The target is 4-carboxymuconolactone decarboxylase from Pseudomonadota, and the chain shown may be only one domain of it. The binder is a small helical protein of 89 residues.

Target sequence: MVNNPGHQAFGDFAPAAADFTDRVLFGEVWERPQLNSRDRSLITITNLVSQYRINELGFHIKKGIENGLSKEEIIEVITHLAFYAGWPAAMSALNIAKNVFKDLDI

Starting binder sequence: SLEEEIREVIKENVPERYRISLEYMVEQAESEELLALIIMIRNGNRPEQMEDQFGQYKEENPDFDPDDEESLREFGQYEADMMKELLNQ

Folding the sequences together gives this model.
Amino acid sequence: MVNNPGHQAFGDFAPAAADFTDRVLFGEVWERPQLNSRDRSLITITNLVSQYRINELGFHIKKGIENGLSKEEIIEVITHLAFYAGWPAAMSALNIAKNVFKDLDI
Amino acid sequence: SLEEEIREVIKENVPERYRISLEYMVEQAESEELLALIIMIRNGNRPEQMEDQFGQYKEENPDFDPDDEESLREFGQYEADMMKELLNQ
């Protein structure tokens, strides 16, 4: 199994960028000890919702669950961010989260 | 009143294309929901975000027509239901 999101997403199309993503972003930045993987996922989800980067949000909601965020915590993040990022962004985020939960059978 | 305030906020912050469904949502909102919606609308209303809501809704509701008032009324009810889902957990 390839555990390399950069290569899964664009390895054939952009192999150097995929390699840099997997080695540096996921292999080094995400492994730095100052924040654990759960907190890194929380920050990443918050940034994606707030910047309206919905294409990447589903992957990071799933990664957040793998890193220890609960379904309930993810919904609460979206609720909180509705008051800062706005209602349409929160609606998109909730719809994406619901699809991820359905795909994971949770 | 809160209803007068939210309608002013919608007029000031939301492009005309997306106002009708929000007005139907307002008709069904309780006072706490109106306060929440005022804050939420002031903080994010980009047209691409709002058009995406129509598109996402149409995926599940193929008969949806964003130029049809009855469709927009149904979408406004959907928005109200989502608001309740977020706030009443």

In the starting design, four of the binder's helices meet a mostly helical face of the target. Met25 on helix 2 and Ala36, Ile39 and Met40 on helix 3 cover two large target aromatics, Phe83 and Trp87. Helix 4 is more polar: its Glu48, Gln49, Asp52, Gln53 and Gln56 run along the target's Tyr52, Pro88, Ser92 and Asn95. Helix 5 brings Tyr78, Glu79, Met82, Met83 and Leu86 over the target's Trp87, Met91 and Leu94, while its Glu85 forms a salt bridge with the target's Lys98.

Structures and rankings alike are computed: each verdict on binding is a prediction drawn from how a modelled interface scores, not a measurement. Each round changes the best design so far, called the reference.

## Round 1: M82Y

Q: How should the M82Y variant be ranked against the reference in predicted binding?

A: Below the reference, which stays unchanged. Met82 sits on helix 5, where its flexible, greasy side chain lies against the target's Trp87, Met91 and Leu94. The model cannot place Tyr82 reliably, so its new contacts are unknown. One plausible reason is that a bulkier, rigid ring with a polar hydroxyl suits this greasy pocket less well.

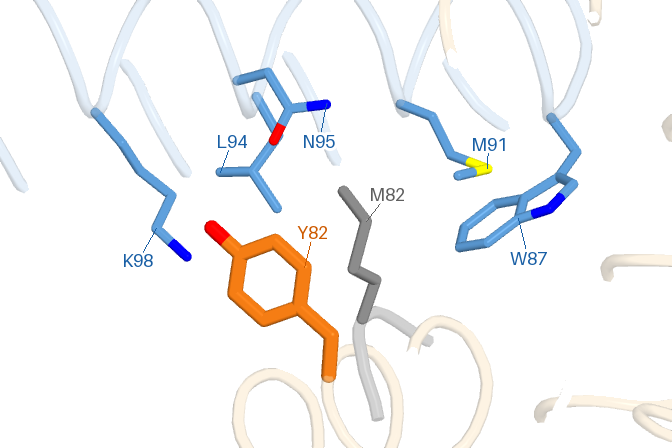
M82Y, with the old side chain in gray, the new one in orange and target residues including Trp87, Met91 and Leu94 in blue, the variant laid onto the earlier design's pose. These views use one predicted model apiece and draw its polar contacts as dashes; a bond that most other predictions lack is treated as absent in the text.

## Round 2: L22P and D52L

Q: Relative to the reference, is the variant with L22P and D52L predicted to be a tighter or a looser binder?

A: Looser, so neither mutation is kept. Leu22 on helix 2 makes only slight contact with the target's Trp87. Asp52 on helix 4 hydrogen-bonds to the target's Tyr52. Neither replacement is placed with confidence. Proline commonly disrupts helices, and leucine cannot replace aspartate's side-chain hydrogen bond; either could contribute, and the pair leaves the blame undivided.

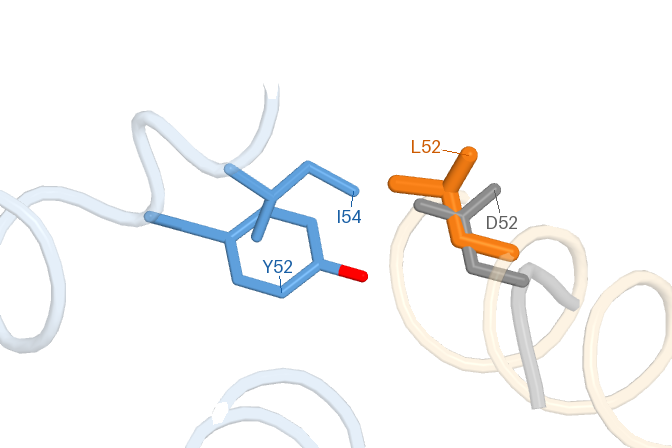
D52L beside the target's Tyr52 and Ile54, the variant laid onto the earlier design's pose.

## Round 3: L22Y and Q53L

Q: Do L22Y and Q53L together weaken or strengthen the predicted association with the target?

A: They weaken it, and the reference stands. Leu22 is again the lightly used helix 2 position. Gln53, in the middle of helix 4, does more: its side chain hydrogen-bonds to the backbone of the target's Pro88 and to Ser92, and also touches Pro88 and Met91. Leucine would give up those hydrogen bonds for greasy contact. With neither new side chain reliably placed, the model does not show which mutation costs more.

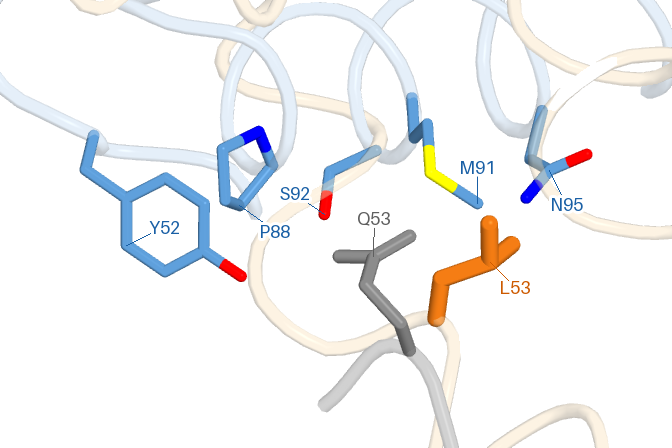
Q53L near the target's Pro88, Met91 and Ser92, the variant laid onto the earlier design's pose.

## Round 4: M40I and Y78R

Q: Does combining M40I with Y78R render the binder less effective at binding the target, by prediction?

A: Yes, less effective, and both mutations are dropped. Met40 on helix 3 reaches the target's Ala82, Phe83 and Trp87. Tyr78 on helix 5 lies against the target's Met91 and hydrogen-bonds to Asn95. Both replacements lack a dependable position. Arginine brings a positive charge where an aromatic ring met a greasy methionine, which may hurt, but the effect of isoleucine cannot be separated from it.

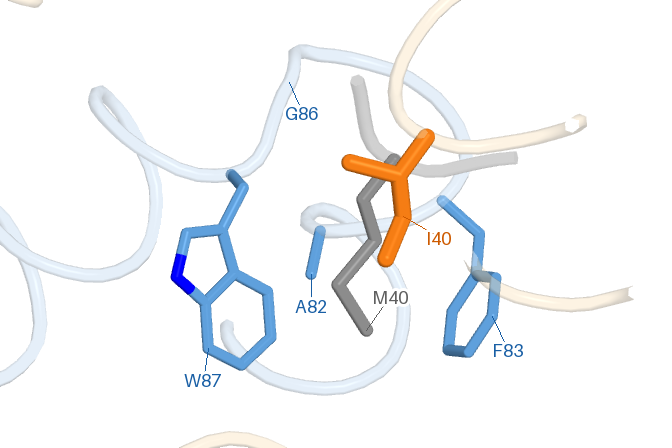
M40I facing the target's Ala82, Phe83 and Trp87.

## Round 5: Q56F

Q: How should the Q56F variant be ranked against the reference in predicted binding?

A: Above the reference, so Phe56 is carried forward. Gln56 on helix 4 hydrogen-bonds to the target's Ser92 and Asn95. Phe56 gives up both bonds and instead lies against Ser92, Asn95 and Ile96 of the target. The binder's Leu37 also gains contact with the target's Trp87. This is a single mutation, so the predicted gain belongs to it; a likely reason is that the large nonpolar ring buries more surface than glutamine did.

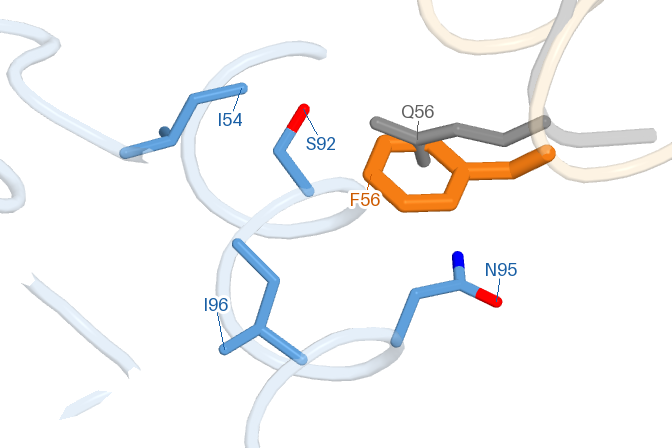
Q56F near the target's Ile54, Ser92, Asn95 and Ile96.

## Round 6: L37F and D52H

Q: Relative to the reference, is the variant with L37F and D52H predicted to be a tighter or a looser binder?

A: Looser, by a large margin; Leu37 and Asp52 stay. Leu37 on helix 3 touches the target's Trp87, and Asp52 on helix 4 hydrogen-bonds to the target's Tyr52. The model settles on no reliable placement for Phe37 or His52. Phenylalanine is bulkier than leucine and may not fit beside Trp87, but the paired mutations leave that unproven.

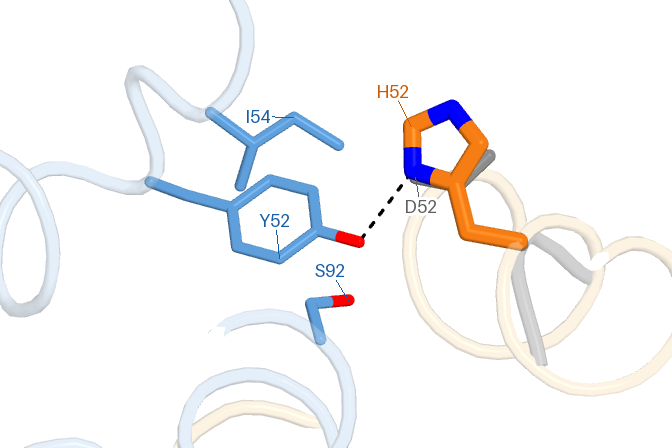
D52H beside the target's Tyr52, Ile54 and Ser92.

## Round 7: Q53L and E79Q

Q: Do Q53L and E79Q together weaken or strengthen the predicted association with the target?

A: They strengthen it, and both join the reference. On helix 4, Leu53 trades glutamine's hydrogen bonds, to the Pro88 backbone and Ser92 of the target, for nonpolar contact with Pro88, Met91 and Ser92. On helix 5, Gln79 keeps the hydrogen bond that Glu79 made to the target's Trp87, adds contact with Met91, and carries no charge. That shift towards neutral, greasier contact may help beside Met91. Some contacts elsewhere are lost, including Leu37 with Trp87, while the binder's Gln89 gains a hydrogen bond to the backbone of the target's Glu72. Neither mutation can claim the gain alone.

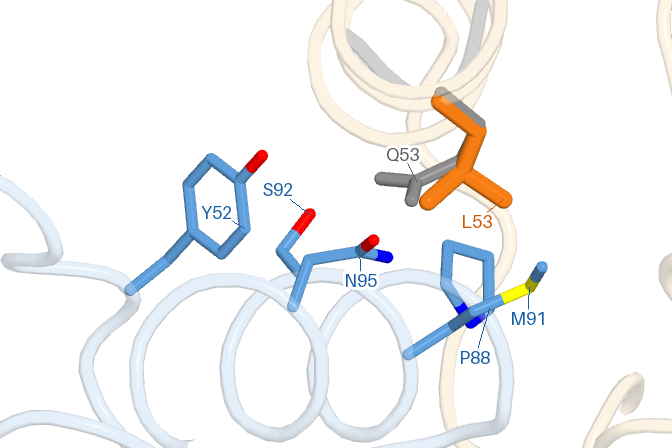
Q53L near the target's Pro88, Met91 and Ser92.

## Round 8: Q79Y

Q: Does Q79Y render the binder less effective at binding the target, by prediction?

A: Yes, far less effective, so Gln79 remains. Tyr79 looks well connected: it touches the target's Trp87 and Met91 and hydrogen-bonds to Asn95. The costs appear around it. The binder's Tyr78 loses its contact with Met91 and its own hydrogen bond to Asn95, and Glu85 loses its salt bridge with Lys98. The larger tyrosine may displace these neighbours, so one side chain's new contacts do not pay for several lost ones.

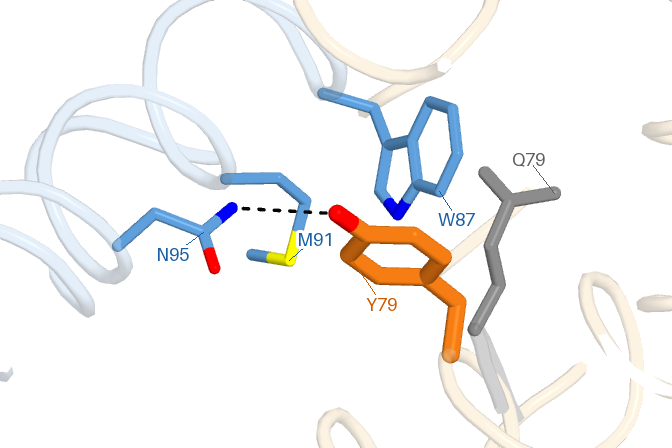
Q79Y near the target's Trp87, Met91 and Asn95.

## Round 9: L53Q and F56Q

Q: How should the variant with L53Q and F56Q be ranked against the reference in predicted binding?

A: Below the reference, which keeps Leu53 and Phe56. This round returns both helix 4 positions to glutamine. Gln53 regains its hydrogen bond to the backbone of the target's Pro88, and Gln56 regains those to Ser92 and Asn95. Yet Phe56's contact with Ile96 and Leu53's with Ser92 disappear, and Gln79 loses its hydrogen bond to Trp87. The inference is that greasy contact is worth more here than the restored hydrogen bonds, though the two positions are not separated.

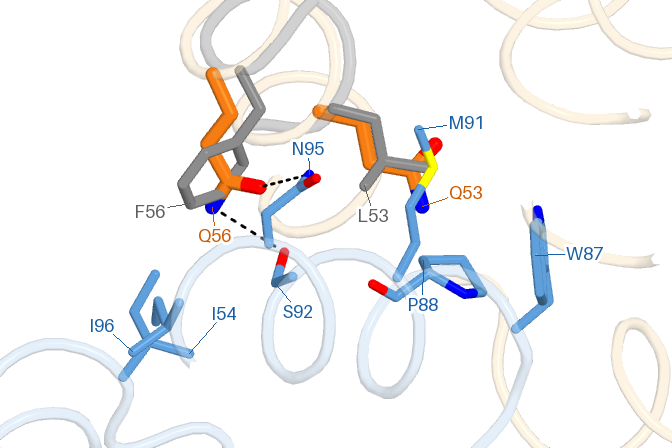
L53Q and F56Q near the target's Pro88, Met91, Ser92, Asn95 and Ile96.

## Round 10: N43A and M50F

Q: Relative to the reference, is the variant with N43A and M50F predicted to be a tighter or a looser binder?

A: Tighter, and both mutations are carried forward. Asn43 on helix 3 hydrogen-bonds through its side chain to the backbone of the target's Phe83. Ala43 loses that bond but rests against the target's Tyr84. On helix 4, Phe50 keeps methionine's contact with Pro88, now through an aromatic ring. Leu37 again meets Trp87, and Gln49 again meets Pro88. Better nonpolar contact may outweigh the lost hydrogen bond, but the pair shares the credit.

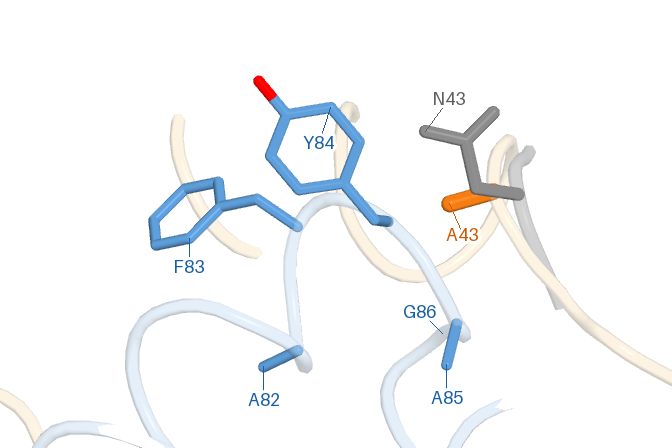
N43A near the target's Phe83 and Tyr84.

## Round 11: Q79R

Q: Does Q79R weaken or strengthen the predicted association with the target?

A: It weakens it greatly, and Gln79 stays. Arg79 still lies against the target's Trp87 but loses glutamine's hydrogen bond to it and the contact with Met91. Nearby, Tyr78 and Met82 also lose Met91, and Met83 loses Trp87. New touches on Trp87 from the binder's Leu22 and Phe50 do not compensate. A long, positively charged side chain probably sits poorly among these largely greasy contacts.

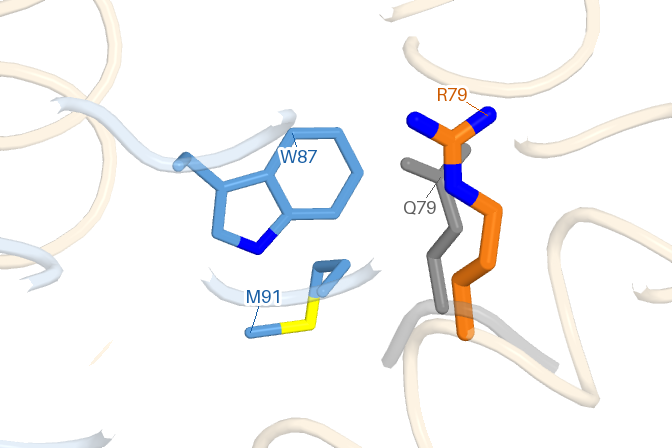
Q79R near the target's Trp87 and Met91.

## Round 12: Y78Q and Q89K

Q: Does combining Y78Q with Q89K render the binder less effective at binding the target, by prediction?

A: Yes, less effective, so Tyr78 and Gln89 are retained. Tyr78 touches the target's Met91 and hydrogen-bonds to Asn95; Gln78 holds no lasting contact. Gln89, in the loop at the binder's end, hydrogen-bonds to the Glu72 backbone and to Glu76 of the target, and lies against Glu72 and Ile75. Lys89 also holds nothing steadily, although its positive charge might be expected to suit those glutamates. Lost contacts at both sites fit the result, without showing which matters more.

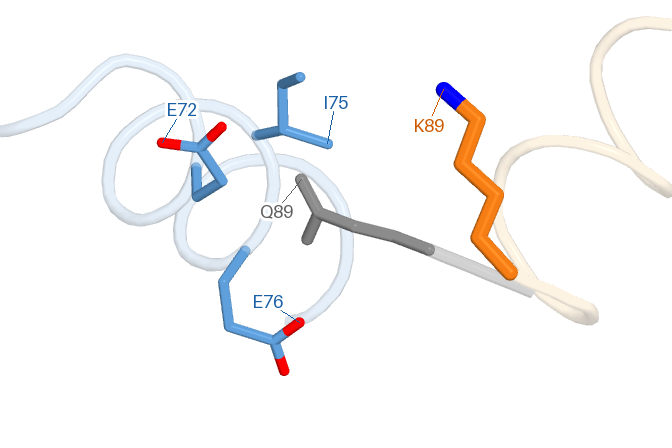
Q89K near the target's Glu72, Ile75 and Glu76.

## Round 13: M40V and M82W

Q: How should the variant with M40V and M82W be ranked against the reference in predicted binding?

A: Far below the reference, which keeps both methionines. Val40 preserves Met40's contacts with the target's Ala82, Phe83 and Trp87, and the backbone hydrogen bond with Trp87. Trp82 touches Met91 and Leu94 as Met82 did, and adds Trp87. The losses lie elsewhere: Leu37 leaves Trp87, and Leu53 leaves Pro88 and Ser92. The bulk of tryptophan may disturb the fit, but the contacts do not fully explain so large a drop.

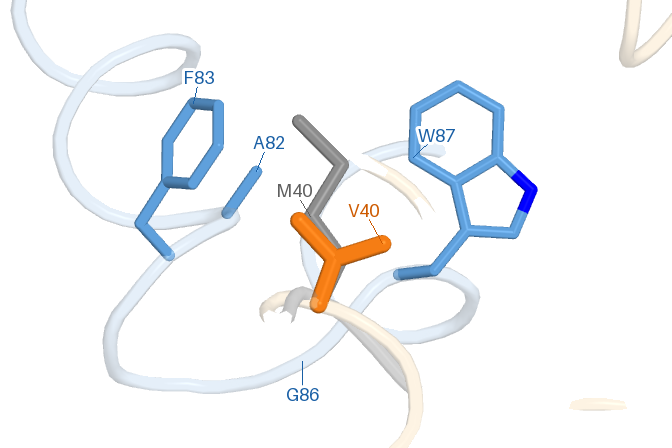
M40V facing the target's Ala82, Phe83 and Trp87.

## Round 14: M83Q and E85G

Q: Relative to the reference, is the variant with M83Q and E85G predicted to be a tighter or a looser binder?

A: Looser, and neither mutation is kept. On helix 5, Met83 makes greasy contact with the target's Trp87; Gln83 replaces it with a hydrogen bond. Glu85 forms a salt bridge with the target's Lys98, and glycine, with no side chain to offer, leaves only a faint touch on Ile75. Losing that charge pairing is a reasonable suspect, but the altered contact at position 83 may share the cost.

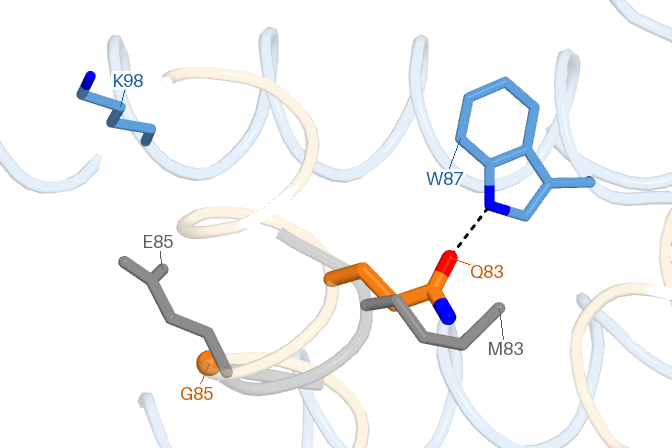
M83Q and E85G near the target's Trp87 and Lys98.

## Round 15: L22I and A43S

Q: Do L22I and A43S together weaken or strengthen the predicted association with the target?

A: They weaken it greatly, so Leu22 and Ala43 stay. Ile22 grazes the target's Trp87 much as leucine did. Ser43 keeps contact with the target's Tyr84 and even adds a side-chain hydrogen bond to the backbone of Phe83. Tyr78 loses its contact with Met91, while Gln79 gains one with Trp87. These modest changes do not account for so large a predicted loss.

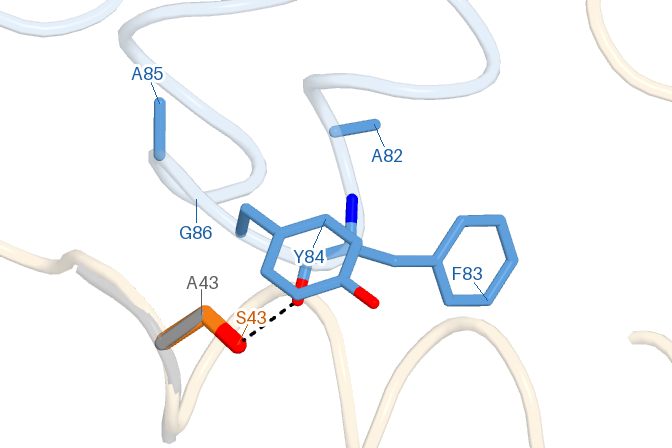
A43S near the target's Phe83 and Tyr84.

## Round 16: D52A

Q: Does D52A render the binder less effective at binding the target, by prediction?

A: No; it is predicted to be equally effective, and the reference keeps Asp52. On helix 4, Asp52 hydrogen-bonds to the target's Tyr52. Ala52 loses that bond and only grazes Tyr52 and Ser92. The bond therefore seems to add little to predicted binding, perhaps because aspartate's charge costs about as much to bury as the bond returns.

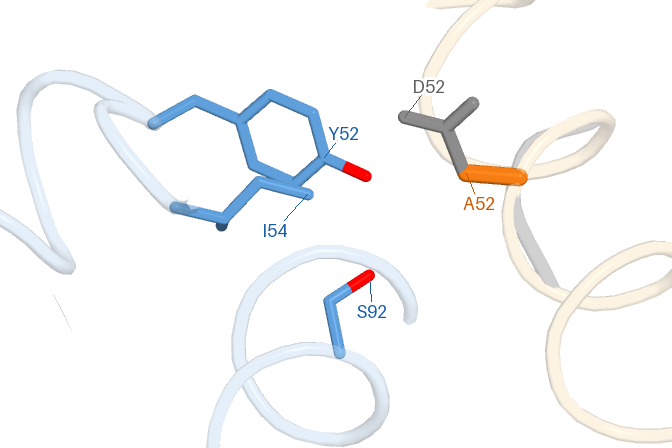
D52A beside the target's Tyr52, Ile54 and Ser92.

## Round 17: E48R and L86Q

Q: How should the variant with E48R and L86Q be ranked against the reference in predicted binding?

A: Below the reference, so both mutations are left out. Position 48 on helix 4 only grazes the target's Tyr52, with glutamate or arginine. Leu86 on helix 5 lies against the target's Thr79 and Leu94, and its backbone hydrogen-bonds to Thr79. Gln86 bonds to Thr79 through its side chain and keeps Leu94, but loses the nonpolar contact with Thr79. Glu85's salt bridge and Leu37's contact with Trp87 also vanish. Polar glutamine may suit this greasy spot less, though the round does not isolate it.

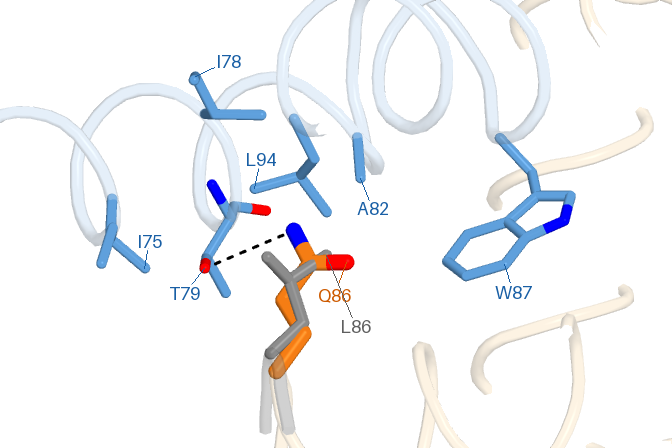
L86Q near the target's Thr79, Trp87 and Leu94.

## The best design and what the target wants

The best design is the reference set in round 10. It carries Q56F, Q53L, E79Q, N43A and M50F, and is predicted to bind far better than the starting design.

Final binder sequence: SLEEEIREVIKENVPERYRISLEYMVEQAESEELLALIIMIRAGNRPEQFEDLFGFYKEENPDFDPDDEESLREFGQYQADMMKELLNQ

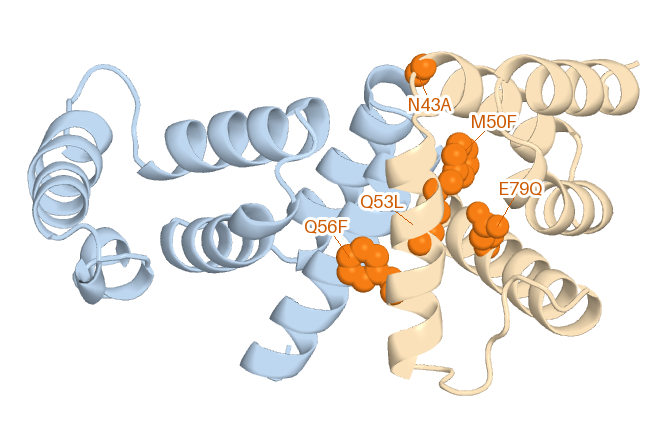
The whole final complex, with the target in pale blue, the binder in pale orange and the side chains that differ from the start as orange spheres.

The predictions favor a largely nonpolar binder surface against the target's Phe83, Trp87, Pro88, Met91 and Leu94, with a few well-placed polar contacts around it. On helix 4, position 56 has the clearest support: phenylalanine alone improves on glutamine. Leucine at 53 and phenylalanine at 50 fit the same pattern, but their gains came with partner mutations. So did the gain with alanine at 43, where serine later fares badly, also in a pair.

On helix 5, position 79 favors neutral, mid-sized glutamine; tyrosine and arginine each cost a great deal on their own. Position 82 favors flexible methionine: tyrosine alone does worse, and tryptophan does worse in a pair. Tyrosine at 78, methionine at 83 and leucine at 86 look worth keeping, as do glutamate at 85, facing the target's Lys98, and glutamine at 89, near Glu72 and Glu76. The evidence for these five comes only from paired mutations. The same doubt covers methionine at 40 and leucine at 37, which both meet Trp87.

Position 52 tolerates alanine, so its hydrogen bond to the target's Tyr52 seems dispensable, though leucine and histidine appeared only in losing pairs. The predictions advise against placing a positive charge at 79, forcing large rings into 79 or 82, or judging a mutation by its own new contacts while its neighbours lose theirs.